# Tuning a nanobody against a putative quinol monooxygenase

The target is a putative quinol monooxygenase from *Altererythrobacter*.

Target sequence: MIIVMGYIGLPAAEQDKAMEAISALVSATRQEVGCISYSFARDLLDPDIVRISEEWASEDALKAHGQQPHMAEFGKVAATLGITARALNRYVAGDGVPI

Starting nanobody, numbered sequentially along the chain: QVQLQESGGGSVQAGGSLRLSCVASGSISGIQNMDWYRQAPGKQRELVAGIWSEWFTVYGDFVKGRFTISRDNAKNTVYLQMDSLKPEDTAVYYCAASQQITRNSVIKYWGHGTQVTVSS

All structures and binding outcomes here are computer predictions, not measurements.

## Trial 1: K108F

The binder's Lys108, in CDR3, only grazes target Ile83 and Thr84. With K108F, the variant is predicted to bind more strongly and becomes the working design. Phe108 rests against Thr84, and binder Val106 reaches target Tyr7. The added nonpolar contact may explain the gain.

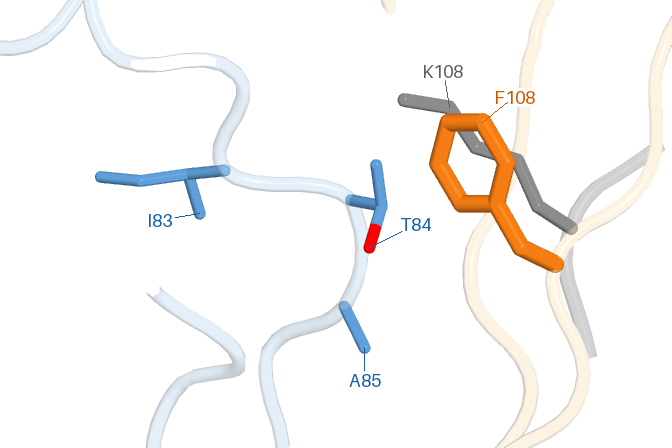
K108F near target Ile83, Thr84 and Ala85, with the old side chain gray, the new one orange and target residues blue. Throughout, dashed lines are the polar contacts of just the one model drawn; the text follows the consensus of the predictions, so the two can differ.

## Trial 2: V58T

Val58, in the binder's CDR2, lies against Gly75 in a target helix. V58T probably impairs predicted binding severely and is dropped. No reliable pose emerges. Threonine resembles valine in shape, so the likely cost is burying a hydroxyl where a methyl sat.

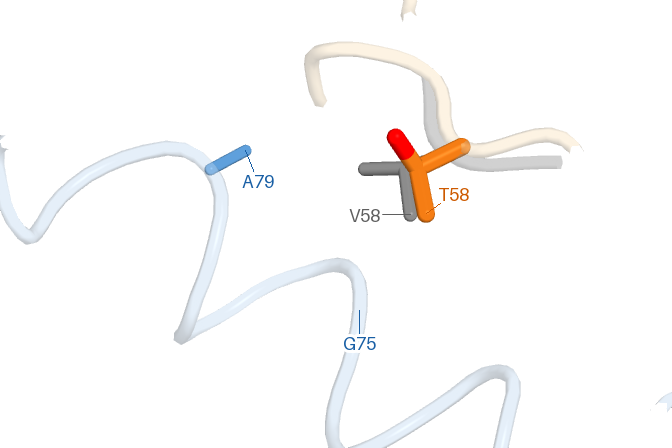
V58T, overlaid on the earlier pose, near target Gly75 and Ala79.

## Trial 3: F56M and R103N

Binder Phe56 (CDR2) contacts target Met71, while Arg103 (CDR3) brushes target Tyr7. Here the pair sharply lowers computed binding and is set aside. Met56 reaches target Met71 and Phe74, and Asn103 stays peripheral. Losing a rigid ring may matter, but the replacements cannot be judged separately.

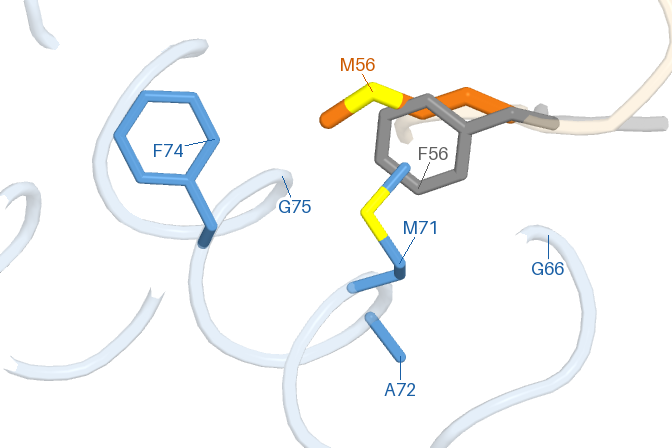
F56M near target Gly66, Met71, Phe74 and Gly75.

## Trial 4: N33T, F56Y and S98M

Binder Asn33 (CDR1) grazes target Arg86, Phe56 contacts Met71, and Ser98 (CDR3) skims the target strand from Thr84 to Arg86. With all three replaced, the binder is expected to bind more strongly, making this the working design.

Thr33 now leans on Arg86, and Met98 covers Ala85 and Arg86. Tyr56 fits against Gly66 and Met71 and hydrogen-bonds to the target backbone at Met71 and Gly75. Each could contribute, through closer packing or the added hydroxyl on the ring.

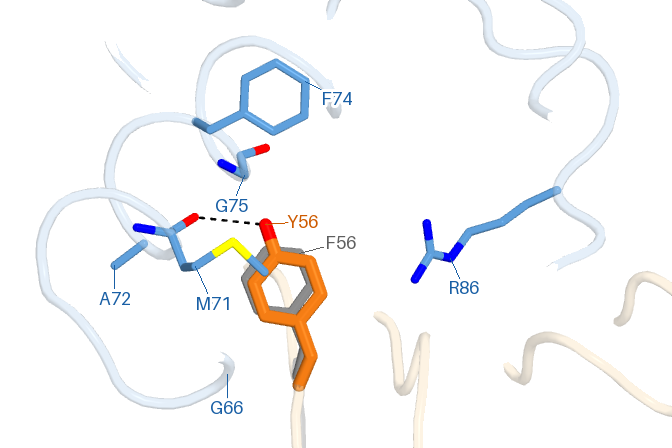
F56Y near target Gly66, Met71, Gly75 and Arg86.

## Trial 5: T57D and F108K

Binder Thr57 (CDR2) has no lasting target contact, and Phe108 now only skims target Ile83 and Thr84. Given T57D and F108K, the model expects improved binding, so both enter the working design. Neither new residue touches the target consistently, leaving the gain unexplained. Phe108 is evidently dispensable in this setting.

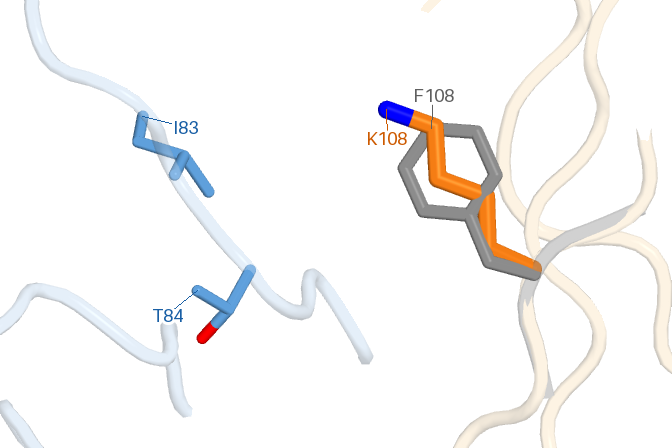
F108K near target Ile83 and Thr84.

## Trial 6: M98S

Binder Met98 lies across target Thr84, Ala85 and Arg86. The M98S variant should, by prediction, bind less tightly than the working design, so methionine stays. Serine loses steady contact with the strand. This lone reversal supports a role for Met98, probably because its long nonpolar side chain covers surface that serine cannot reach.

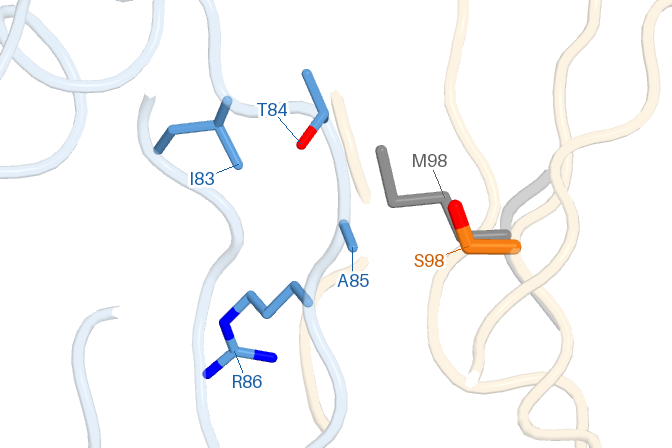
M98S near target Ile83, Thr84, Ala85 and Arg86.

## Trial 7: T33Q and R103G

Binder Thr33 presses on target Arg86, and Arg103 brushes target Tyr7, Asn89 and Tyr91. The variant with both replacements is modelled to bind far less strongly and is discarded. Gln33 scarcely touches Arg86, and Gly103 only grazes Tyr7. Poorer packing at 33 or a floppier CDR3 could be responsible.

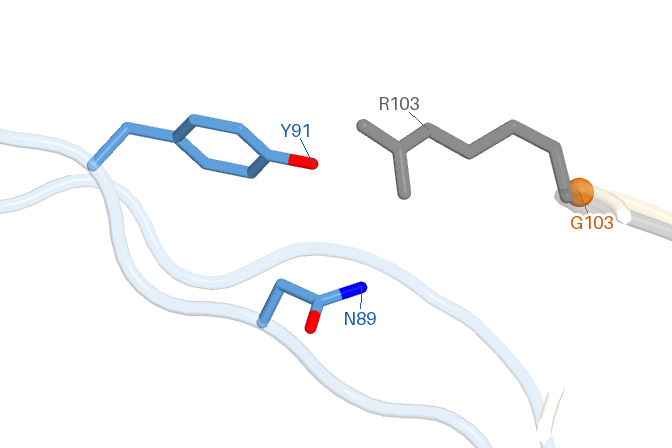
R103G near target Asn89 and Tyr91.

## Trial 8: Y56R

Binder Tyr56 nestles against target Gly66 and Met71, hydrogen-bonding to the backbone of Met71 and Gly75. Y56R probably impairs predicted binding greatly, and tyrosine stays. Arginine keeps only the Met71 contact, and binder Asp61 loses its salt bridge to target Lys76. A flexible, charged side chain seems ill suited to this largely nonpolar site.

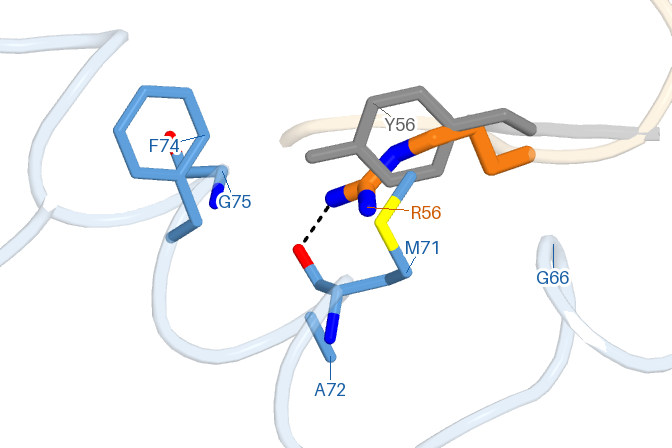
Y56R near target Gly66, Met71, Phe74 and Gly75.

## Trial 9: S105N

The backbone of binder Ser105 (CDR3) hydrogen-bonds to target Tyr7. Here S105N keeps computed binding about steady, and the working design is unchanged. Asn105 only grazes Tyr7, but the backbone of binder Arg103 takes over the bond, which may compensate.

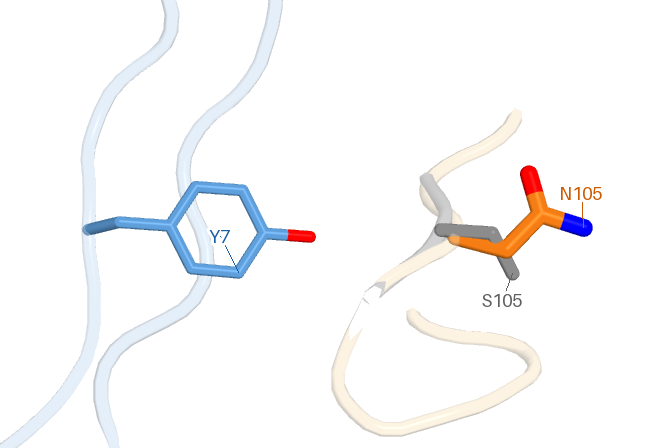
S105N near target Tyr7.

## Trial 10: T33S, Y59K and S105N

Binder Thr33 contacts target Arg86, Tyr59 (CDR2) skims target Gly75 and Lys76, and Ser105 bonds to Tyr7. With these replacements, the binder is predicted to bind less strongly, so none is kept. Ser33 barely reaches Arg86, Lys59 remains marginal, and Arg103 again takes the Tyr7 bond. Since S105N alone made little difference, suspicion falls on threonine's lost methyl or the new charge near Lys76.

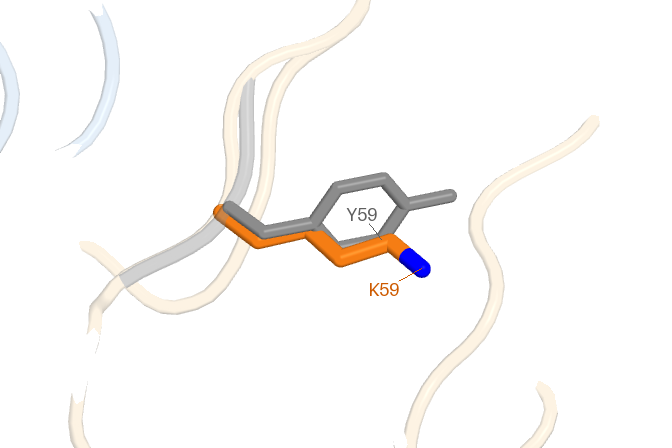
Y59K, with no target residue close enough to draw.

## Trial 11: Y56L, V58R and R103K

Binder Tyr56 and Val58 sit on the target's helical surface around Met71 and Gly75, while Arg103 grazes Tyr7, Asn89 and Tyr91. Given these replacements, the model expects greatly diminished binding, and the working design stands. The variant has no dependable pose. Crowding a charged arginine against Gly75 is a plausible cause, though it is not tested alone.

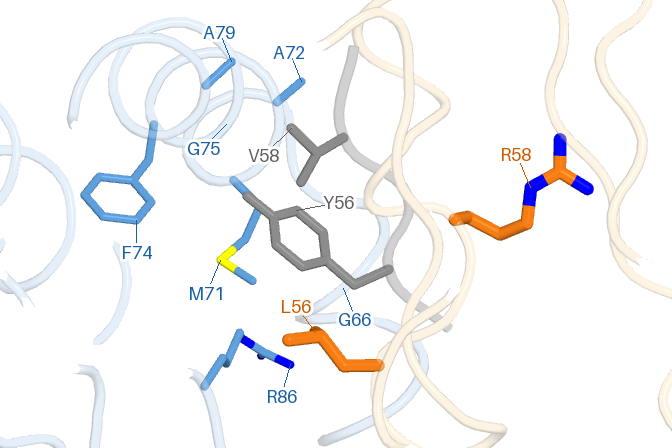
Y56L and V58R, overlaid on the earlier pose, near target Gly66, Met71, Gly75 and Ala79.

## Trial 12: Q32N, Y56L and Y59R

Binder Gln32 (CDR1) contacts target Ala87 and hydrogen-bonds to Asn89 and the Leu88 backbone. Tyr56 holds target Gly66, Met71 and Gly75, and Tyr59 skims Gly75 and Lys76. This variant should bind less tightly in the model and is not adopted.

The pose shifts: Asn32 bonds to the Arg86 backbone, Leu56 moves to Leu62 and Gln67, and Arg59 makes no stable contact. Binder Trp52 leaves target Ala78 and Ile83. The shorter side chains at 32 and 56 may be unable to hold the original alignment.

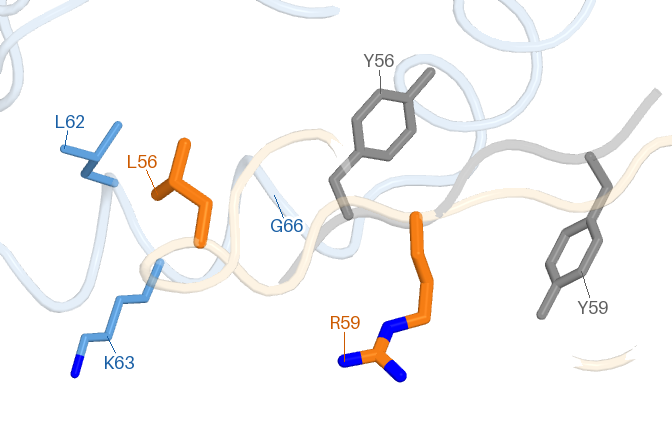
Y56L and Y59R, with the earlier binder overlaid on the new pose, near target Leu62, Lys63 and Gly66.

## Trial 13: T33L, Y56F and S105T

Binder Thr33 leans on target Arg86, Tyr56 bonds to the backbone at Met71 and Gly75, and Ser105 bonds to Tyr7. The variant is computed to bind far less strongly and is dropped. Leu33 loses steady contact, Phe56 keeps only Met71, and Thr105 merely brushes Tyr7. Binder Gln32 also lets go of the target strand. Lost hydrogen bonds are a likely cause, with no single replacement isolated.

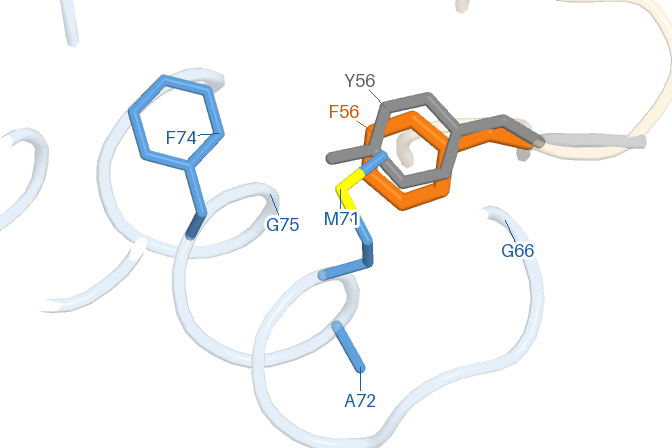
Y56F near target Gly66, Met71, Phe74 and Gly75.

## Trial 14: S53R and E54Y

In the binder's CDR2, Ser53 grazes target Arg86 and Glu54 forms a salt bridge with target Arg90. Together, these replacements probably impair predicted binding badly, and neither is kept. Arg53 gains target Leu88 and Asn89, but Tyr54 has no lasting partner, and binder Trp55 loses target Glu59, Leu62 and Arg90. Those losses, with the broken salt bridge, apparently outweigh the new contacts.

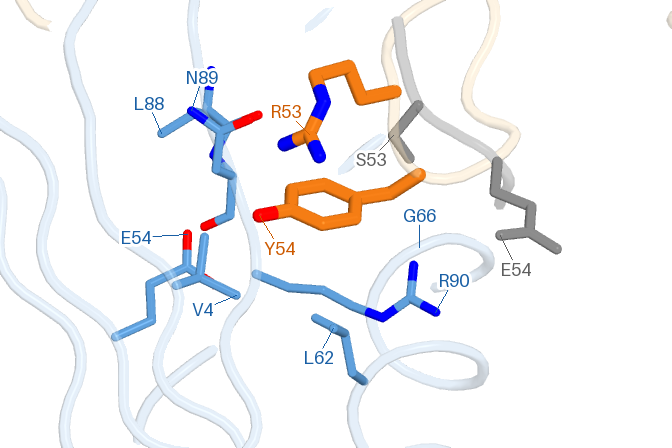
S53R and E54Y near target Leu62, Leu88, Asn89 and Arg90.

## Trial 15: W55Q and V106F

Binder Trp55 (CDR2) spans target Glu59, Leu62, Lys63 and Arg90, while Val106 (CDR3) touches target Tyr7 and Ala85. Here the pair steeply lowers modelled binding and is rejected. No trustworthy pose results. Glutamine may lack the broad surface of tryptophan, or phenylalanine may overfill valine's space.

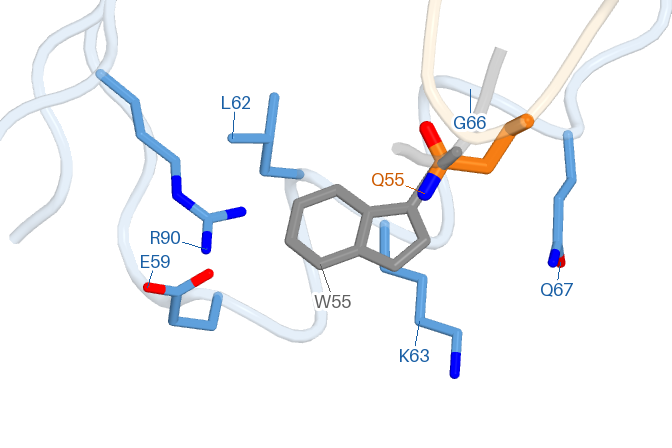
W55Q near target Glu59, Leu62, Lys63 and Arg90.

## Trial 16: W52F, Y56K and Q100N

Binder Trp52 (CDR2) contacts target Ala78, Ile83 and Arg86, and Tyr56 holds Gly66, Met71 and Gly75. Gln100 (CDR3) touches target Ala87 and hydrogen-bonds to Asn89. With all three replaced, the binder is expected to bind far less strongly, so the working design stays. The pose is too uncertain to interpret. A charge at 56 may hurt, as with Y56R, and the smaller neighbours may lose reach.

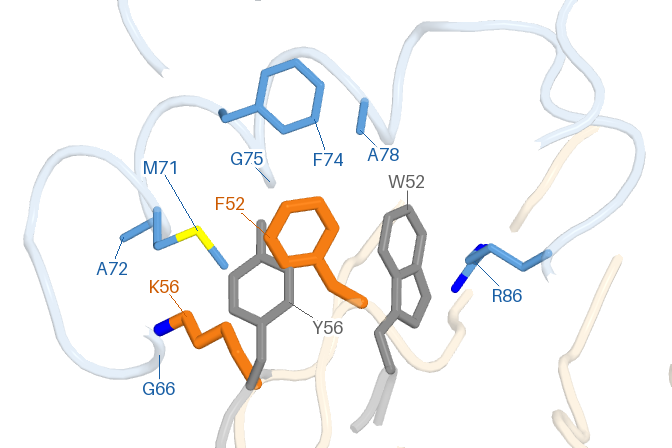
W52F and Y56K near target Met71, Gly75, Ala78 and Arg86.

## What the predictions favor

The best design comes from trial 5 and carries N33T, F56Y, T57D and S98M, with Lys108 restored. It has a confidently modelled interface and is predicted to bind far better than the starting nanobody.

Final sequence: QVQLQESGGGSVQAGGSLRLSCVASGSISGIQTMDWYRQAPGKQRELVAGIWSEWYDVYGDFVKGRFTISRDNAKNTVYLQMDSLKPEDTAVYYCAAMQQITRNSVIKYWGHGTQVTVSS

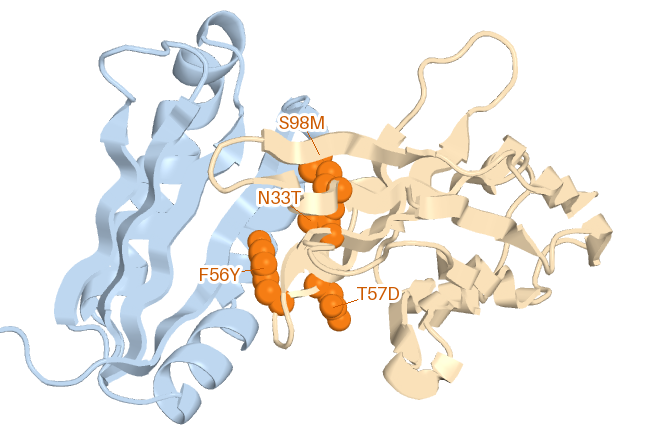
The final complex, with the target pale blue, the binder pale orange and side chains that differ from the start as orange spheres.

On the target's helices, the predictions favor aromatic and nonpolar binder residues: Trp55 over Leu62 and Lys63, Tyr56 at Met71 with backbone hydrogen bonds, Val58 against Gly75, and Trp52 bridging Ala78 to Arg86.

Along the strand from Thr84 to Arg90, they favor a long nonpolar Met98, a compact Thr33, and glutamines at 32 and 100 that reach target Asn89. Binder Glu54 and Asp61 supply negative partners for target Arg90 and Lys76.

Single replacements give the firmest warnings: avoid arginine at 56, a polar substitute at 58 and a short serine at 98. Combined trials suggest caution with the tryptophans, Glu54 and Arg103, while positions 105 and 108 appear more forgiving.